# Reading the interface of a minibinder against a GIY-YIG domain protein

The starting design is a 68-residue minibinder that meets its target, a GIY-YIG domain-containing protein from Alphaproteobacteria, with two helices and a short strand. All structures and outcomes here are model predictions, not experimental measurements.

Target sequence: MARYDLIAVYLMASKRNGTLYLGVTSDLLNRGLEHREDRFPGFARKHGCKLLVWWEQQDDMLSAIAREKDIKKWNREWKLNLIERTNPQWRDLYEDLLLPQHLRKHDDPWHEER

Starting binder: MVKRIKKEIEVVKDFLETQQKVKNGDYKGVPGKTPISYDPKVVEIAKDVLKQLKAKLKLAKALGLDDQ

Computed backbone of the complex, before any changes:
């Protein structure tokens, strides 16, 4: 598996419909690991936000930063809808990142390739 | 073009200011807002992006590309 930077905006959650944590990263695979290992004192460890419940790839860091600015303004309900549209079961999507790209899937009944 | 680059600069500046507040423990959430992650690697990249945008703005102004 070739390793490439996965620039993304993402949401972590403590559990289904739990505490949410918004982030931007230049390497989602490594950042997801850091959240689980709690290498830095921070919000994720304090609130137990270990499930990667949503992510969206961006073309570059500027786009990711702009997208994060938009999403952080959303009320909680909109963020929950965002998660449930693509991940209605609130699976930990980090396991999907560990797969080769052609095996990755999003557990979303509305996910169409139309 | 100049107007767009100025907007992008402000977006990146705001991001960096927020990251600094989160690092220092000074970020106070608004009710209903999601807590924000601090990431020092992203901060350094954002500083480089800001530098590039400022250089781009200087060039765009020199070329007279205001608001195209």
């Amino acid at each position: 598996m070739a390793r490439y930077d996965l620039i993304a905006v993402y949401l972590m959650a403590s559990k289904r419909n739990g505490t949410l944590y918004l982030g931007v990263t230049s390497d989602l695979l490594n950042r997801g690991l850091e959240h689980r290992e709690d290498r830095f004192p921070g919000f994720a460890r304090k609130h137990g936000c270990k499930l990667l419940v949503w992510w969206e790839q961006q073309d570059d860091m500027l786009s990711a930063i702009a997208r994060e600015k938009d999403i952080k303004k959303w009320n909680r309900e909109w963020k929950l809808n965002l998660i449930e549209r693509t991940n209605p079961q609130w699976r930990d999507l980090y396991e999907d990142l560990l797969l080769p790209q052609h095996l990755r899937k999003h557990d979303d009944p509305w996910h169409e390739e139309r | 073009m100049v107007k767009r680059i100025k907007k992008e600069i402000e977006v990146v500046k705001d991001f960096l200011e927020t990251q600094q507040k989160v690092k220092n423990g000074d970020y106070k959430g608004v009710p209903g807002k999601t807590p924000i992650s601090y990431d020092p690697k992203v901060v350094e990249i954002a500083k480089d992006v800001l530098k590039q945008l400022k250089a781009k703005l200087k060039l765009a102004k020199a070329l007279g590309l205001d608001d195209q």

The binder's helices cover a largely nonpolar patch. From the first helix, E8 rests on target L62, V11 on target I65, A66 and K69, and F15 on target V24, I65 and E68. From the second, V42, I45 and L53 together cover target V24, M61 and L62.

Binder T34 to S37 run alongside a target strand, with P35 and S37 making backbone hydrogen bonds to target L22. Binder D14, D39 and K41 form salt bridges with target K72, R31 and E34, respectively. Each variant below is made from the best design so far, called the parent, and compared with it.

## K33N

The predicted affinity of the K33N variant comes out ahead of the parent's. In the binder loop before the strand, K33 only grazes target K72, K73 and K79. Asparagine settles against target K72 and hydrogen-bonds to its backbone, although the salt bridge from binder K41 to target E34 is lost. The benefit plausibly comes from the new bond and from removing a positive charge among lysines. K33N is carried forward.

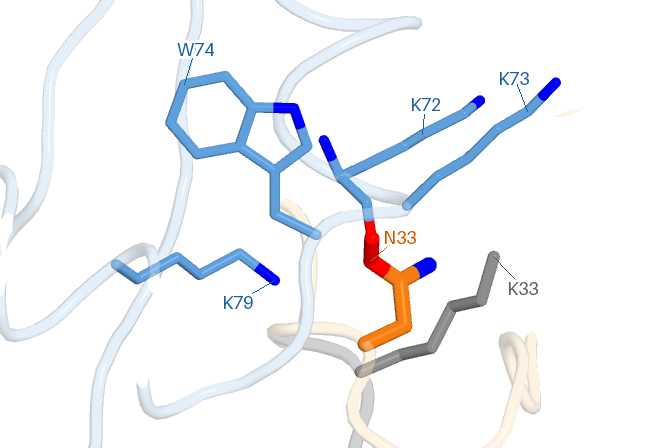
K33N with target K72, K73, W74 and K79, showing the old side chain in gray, the new one in orange and target residues in blue. Dashes in these pictures mark polar contacts in a single prediction; only those that persist from model to model count as bonds in the text.

## A46F

The short version for A46F: likely much worse binding. Binder A46, on the second helix, just reaches target I65, while phenylalanine contacts target M61, L62 and I65. Meanwhile binder V11, D14 and F15 lose their respective contacts with target A66, K72 and E68. The ring probably acts as a wedge, shifting the first helix out of position.

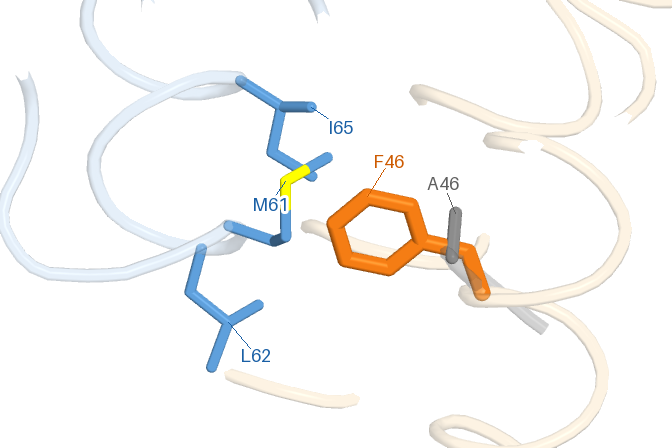
A46F with target M61, L62 and I65.

## F15R

Predicted affinity for the target after F15R: sharply reduced. Binder F15 lies against target V24, I65 and E68, but the arginine variant cannot be placed reliably, so there are no new contacts to interpret. Arginine could in principle pair with the glutamate, yet losing an aromatic ring and putting a charge beside valine and isoleucine presumably costs far more.

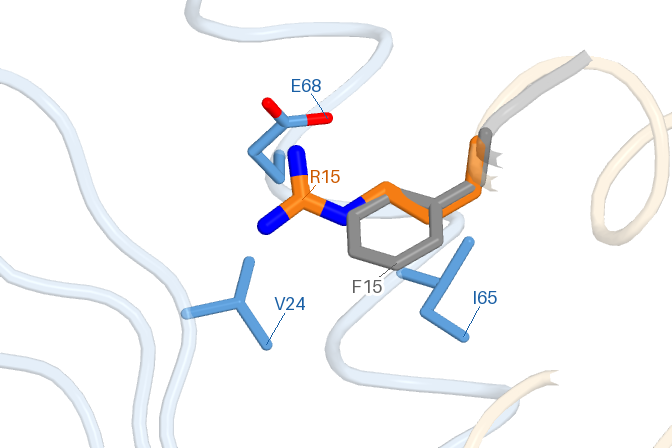
F15R, laid onto the parent's pose, with target V24, I65 and E68.

## S37T

Variant S37T, modelled against the target, shows essentially no change in affinity. In the parent, binder S37 sits just past the strand and hydrogen-bonds to target R31 and the backbone of target L22. Threonine keeps the backbone pairing, but both it and binder Y38 lose their bonds to target R31. Those bonds apparently contribute little here, and serine stays.

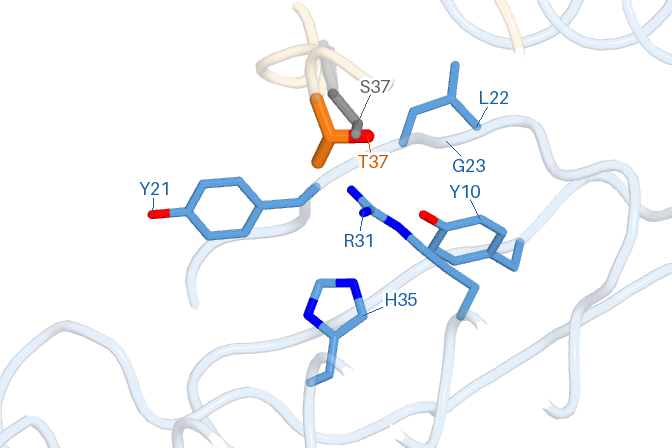
S37T with target Y10, Y21, L22, G23, R31 and H35.

## F15W

Against the parent, F15W likely loses on binding. Tryptophan keeps target I65, reaches K69 and hydrogen-bonds to E68, but gives up phenylalanine's contact with target V24. Binder D14 also loses its salt bridge to target K72, binder S37 loses its bond to target R31, and binder D39 ends up near the like-charged target E34. The larger ring seems to fit only by disturbing the rest of the interface.

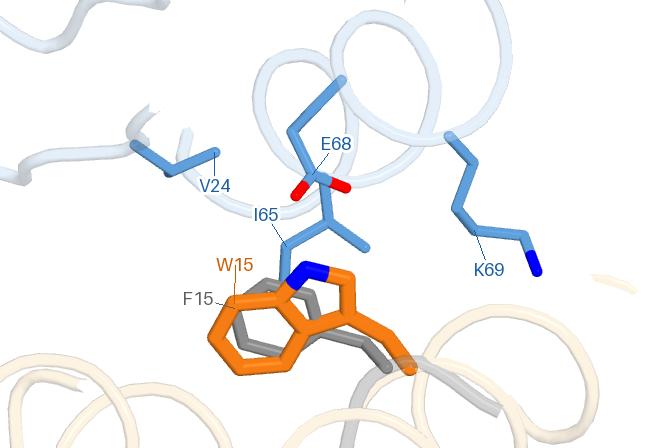
F15W with target V24, I65, E68 and K69.

## I36E

Set against the parent, I36E comes out behind in computed affinity. On the binder strand, I36 leans on target K72. Glutamate turns that contact into a salt bridge, but also sits close to the negative target E68. Binder S37 loses its bonds to target L22 and R31, and binder F15 loses touch with target E68. Charge repulsion and weaker strand pairing probably outweigh the new ion pair.

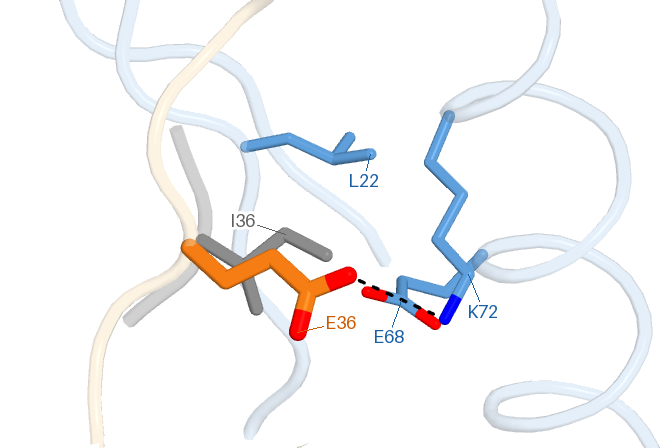
I36E with target L22, E68 and K72.

## V42F

For V42F, the short version is weaker predicted binding. Binder V42, on the second helix, sits against target V24, T25 and M61. Phenylalanine extends to target S26 and I65 as well, while binder D39 and V49 pick up target T25 and M61, respectively.

However, binder V11, D14 and F15 lose the same contacts as in A46F. That repetition suggests that extra bulk under the second helix unseats the first, even when the local packing looks richer.

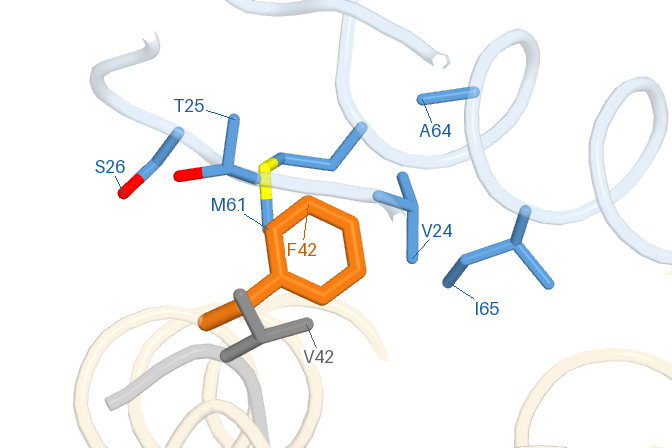
V42F with target V24, T25, S26, M61, A64 and I65.

## S37E

Expected affinity after S37E: improved. Glutamate keeps the backbone pairing with target L22, replaces serine's hydrogen bond to target R31 with a salt bridge, and adds a hydrogen bond to target Y10. Since the short, neutral threonine makes no difference here, reach and negative charge are the likely reasons. S37E joins K33N in the parent.

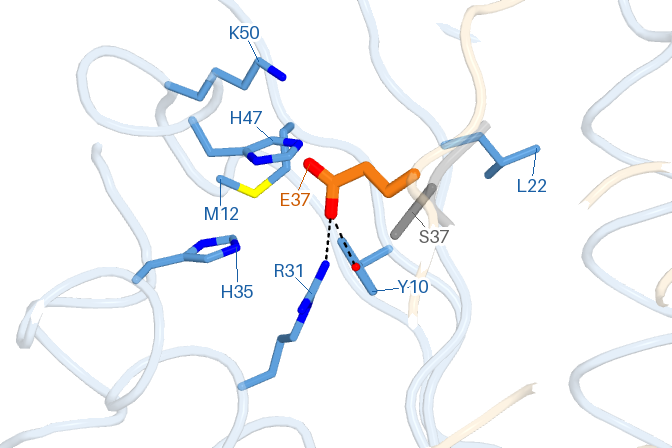
S37E with target Y10, M12, L22, R31, H35, H47 and K50.

## V30P

Variant V30P brings no appreciable change in predicted affinity. Binder V30 is a loop residue with no consistent target contact in this parent, and proline only brushes target K72 and K73. Binder P35 gains a contact with target T19, but these additions seem too peripheral to matter. Valine is retained.

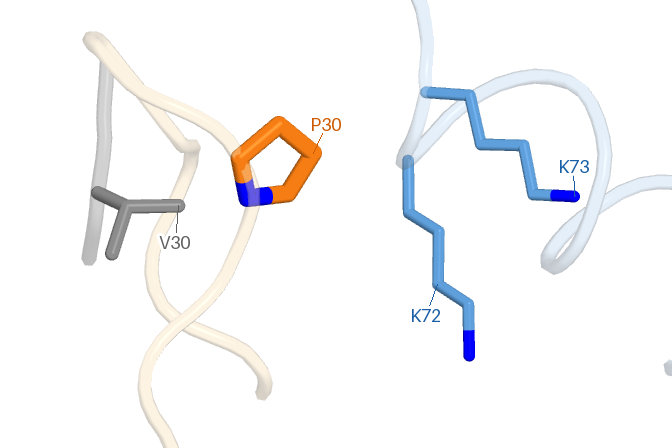
V30P with target K72 and K73, the parent binder laid onto the variant's pose.

## P35M

Against the parent, P35M is predicted to win on binding. Both residues lie against target Y21 and pair with the backbone of target L22, but methionine also pairs with the backbone of target L20. Proline has no amide hydrogen to donate, so replacing it plausibly lets the binder strand pair more fully.

The preceding loop engages too. Binder V30 now rests on target K72, and the backbones of binder P31 and G32 bond to target K79 and R76, respectively, though binder T34 loses contact with target Y21. P35M is carried forward with K33N and S37E.

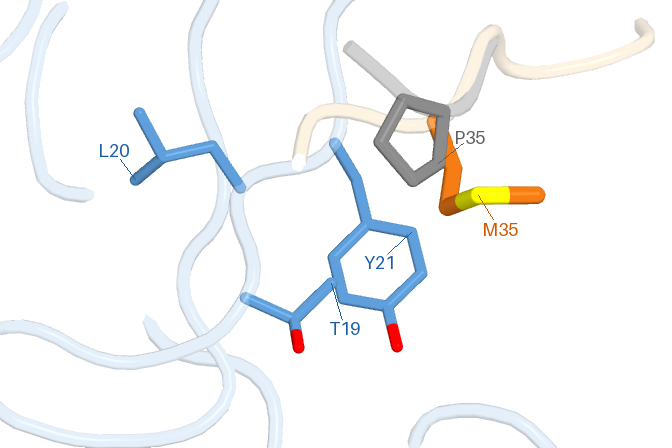
P35M with target T19, L20 and Y21.

## P31L

The modelled affinity of P31L comes out about even with the parent's. This binder loop position bonds to target K79 through its backbone, which leucine does just as proline does. Removing this proline opens no new pairing, and the replacement is not kept.

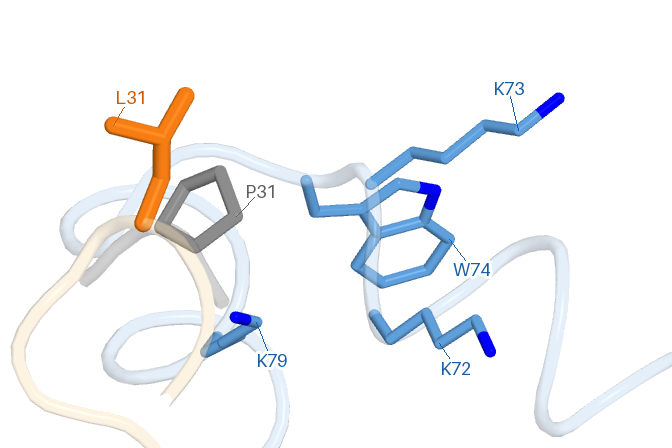
P31L with target K72, K73, W74 and K79.

## V11G

The short version for V11G: likely no change in binding. Binder V11, on the first helix, nestles against target I65, A66 and K69, whereas glycine hardly reaches I65 and K69. Lost packing and a glycine in a helix would usually carry a cost, so the contacts do not explain this tie. The parent keeps valine.

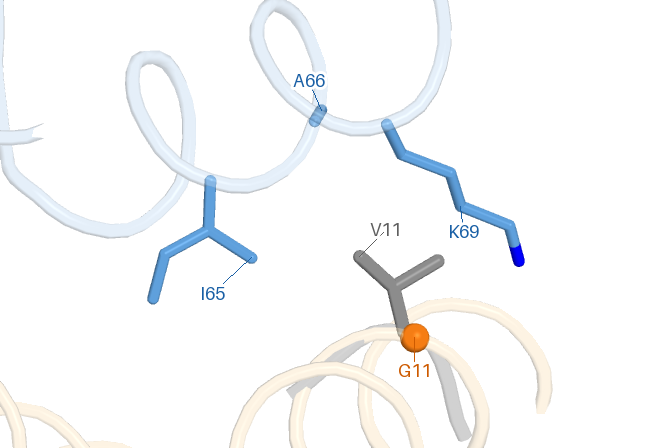
V11G with target I65, A66 and K69.

## E8Q

Computed affinity after E8Q: about unchanged. At this first-helix position, glutamate and glutamine both lie against target L62. They are similar in size, and leucine offers no charge to pair with, so the contact probably depends little on the acid group. Binder E8 stays.

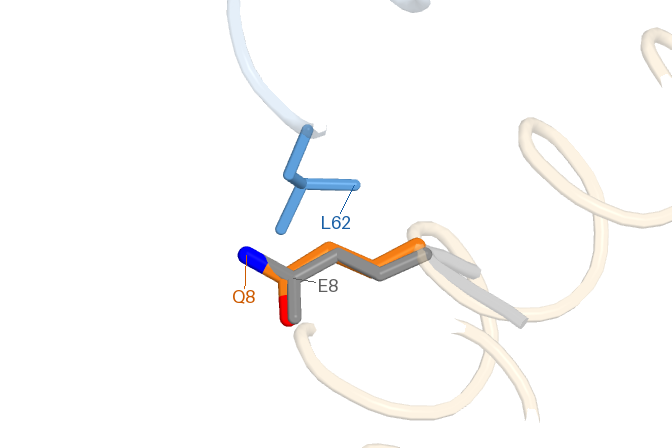
E8Q with target L62.

## N33Q

Variant N33Q, modelled on the target, gives no clear gain or loss in affinity. In the current parent, binder N33 touches and hydrogen-bonds to target T19 and pairs with the backbone of target L20. Glutamine preserves all of this and reaches target R76, while binder E37 and Y38 lose hydrogen bonds to target H35 and R31, respectively. These changes may cancel or simply be minor, and asparagine remains.

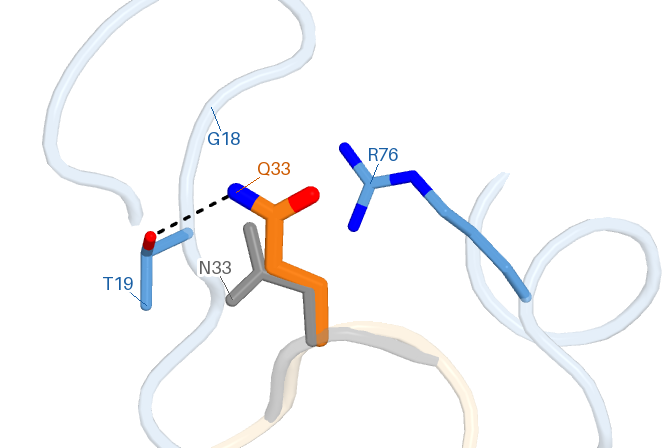
N33Q with target G18, T19 and R76.

## M35E

Against the parent, M35E likely ties on binding. Like methionine, glutamate pairs with the backbone of target L20 and L22 and lies against target Y21. A tie between such different side chains supports the idea that P35M helps mainly by supplying a backbone amide hydrogen. Methionine is retained.

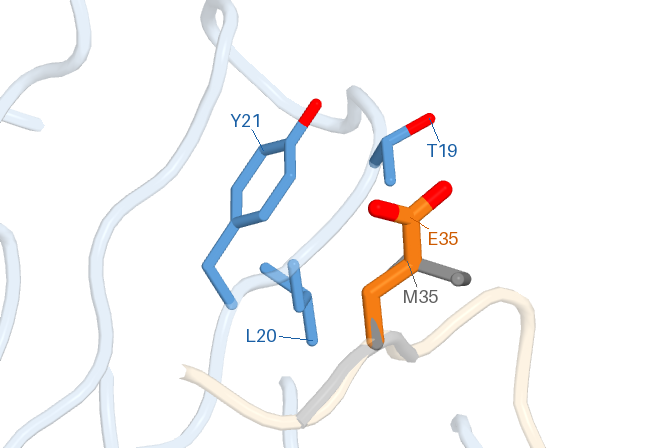
M35E with target T19, L20 and Y21.

## N33D

The predicted affinity of N33D comes out roughly level with the parent's. Aspartate reproduces asparagine's contacts from the binder loop to target T19 and L20, and its charge finds no salt-bridge partner. With asparagine, glutamine and aspartate all comparable, the earlier gain at this position may owe most to removing lysine. N33D is not adopted.

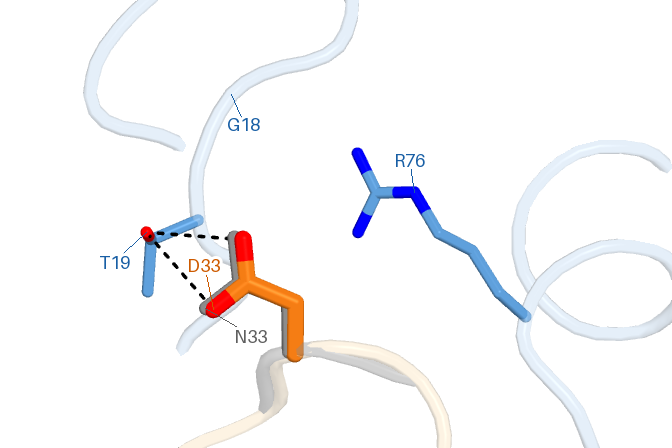
N33D with target G18, T19 and R76.

## The final design: K33N/P35M/S37E

The best design overall is K33N/P35M/S37E. It is predicted to bind far better than the starting design, and its interface is modelled with confidence.

Final binder: MVKRIKKEIEVVKDFLETQQKVKNGDYKGVPGNTMIEYDPKVVEIAKDVLKQLKAKLKLAKALGLDDQ

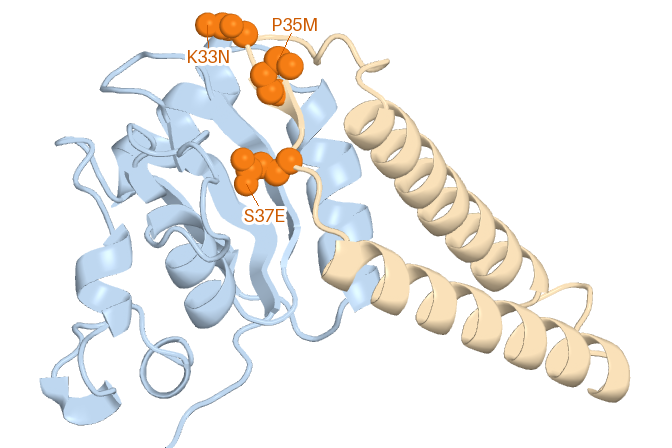
The whole final complex, with the target in pale blue, the binder in pale orange and the K33N/P35M/S37E side chains as orange spheres.

## What this target wants from a binder

The predictions favor a binder strand that pairs fully with the backbone of target L20 and L22. Binder position 35 does better with a residue that can donate a backbone hydrogen bond, such as methionine or glutamate, than with proline. Position 37 prefers glutamate, which in the final design forms salt bridges with target R31 and K50 and hydrogen bonds with target Y10 and H35. Binder position 33 suits an amide or acid rather than lysine, while position 36 prefers nonpolar isoleucine to a glutamate near target E68.

Over the nonpolar patch of target V24, M61, L62 and I65, the predictions favor phenylalanine at binder position 15 and small side chains at 42 and 46. Binder positions 8, 11, 30 and 31 tolerate the replacements tried. The things to avoid are arginine or tryptophan at 15 and bulky rings at 42 or 46, where added local contacts come with a looser modelled fit of the first helix.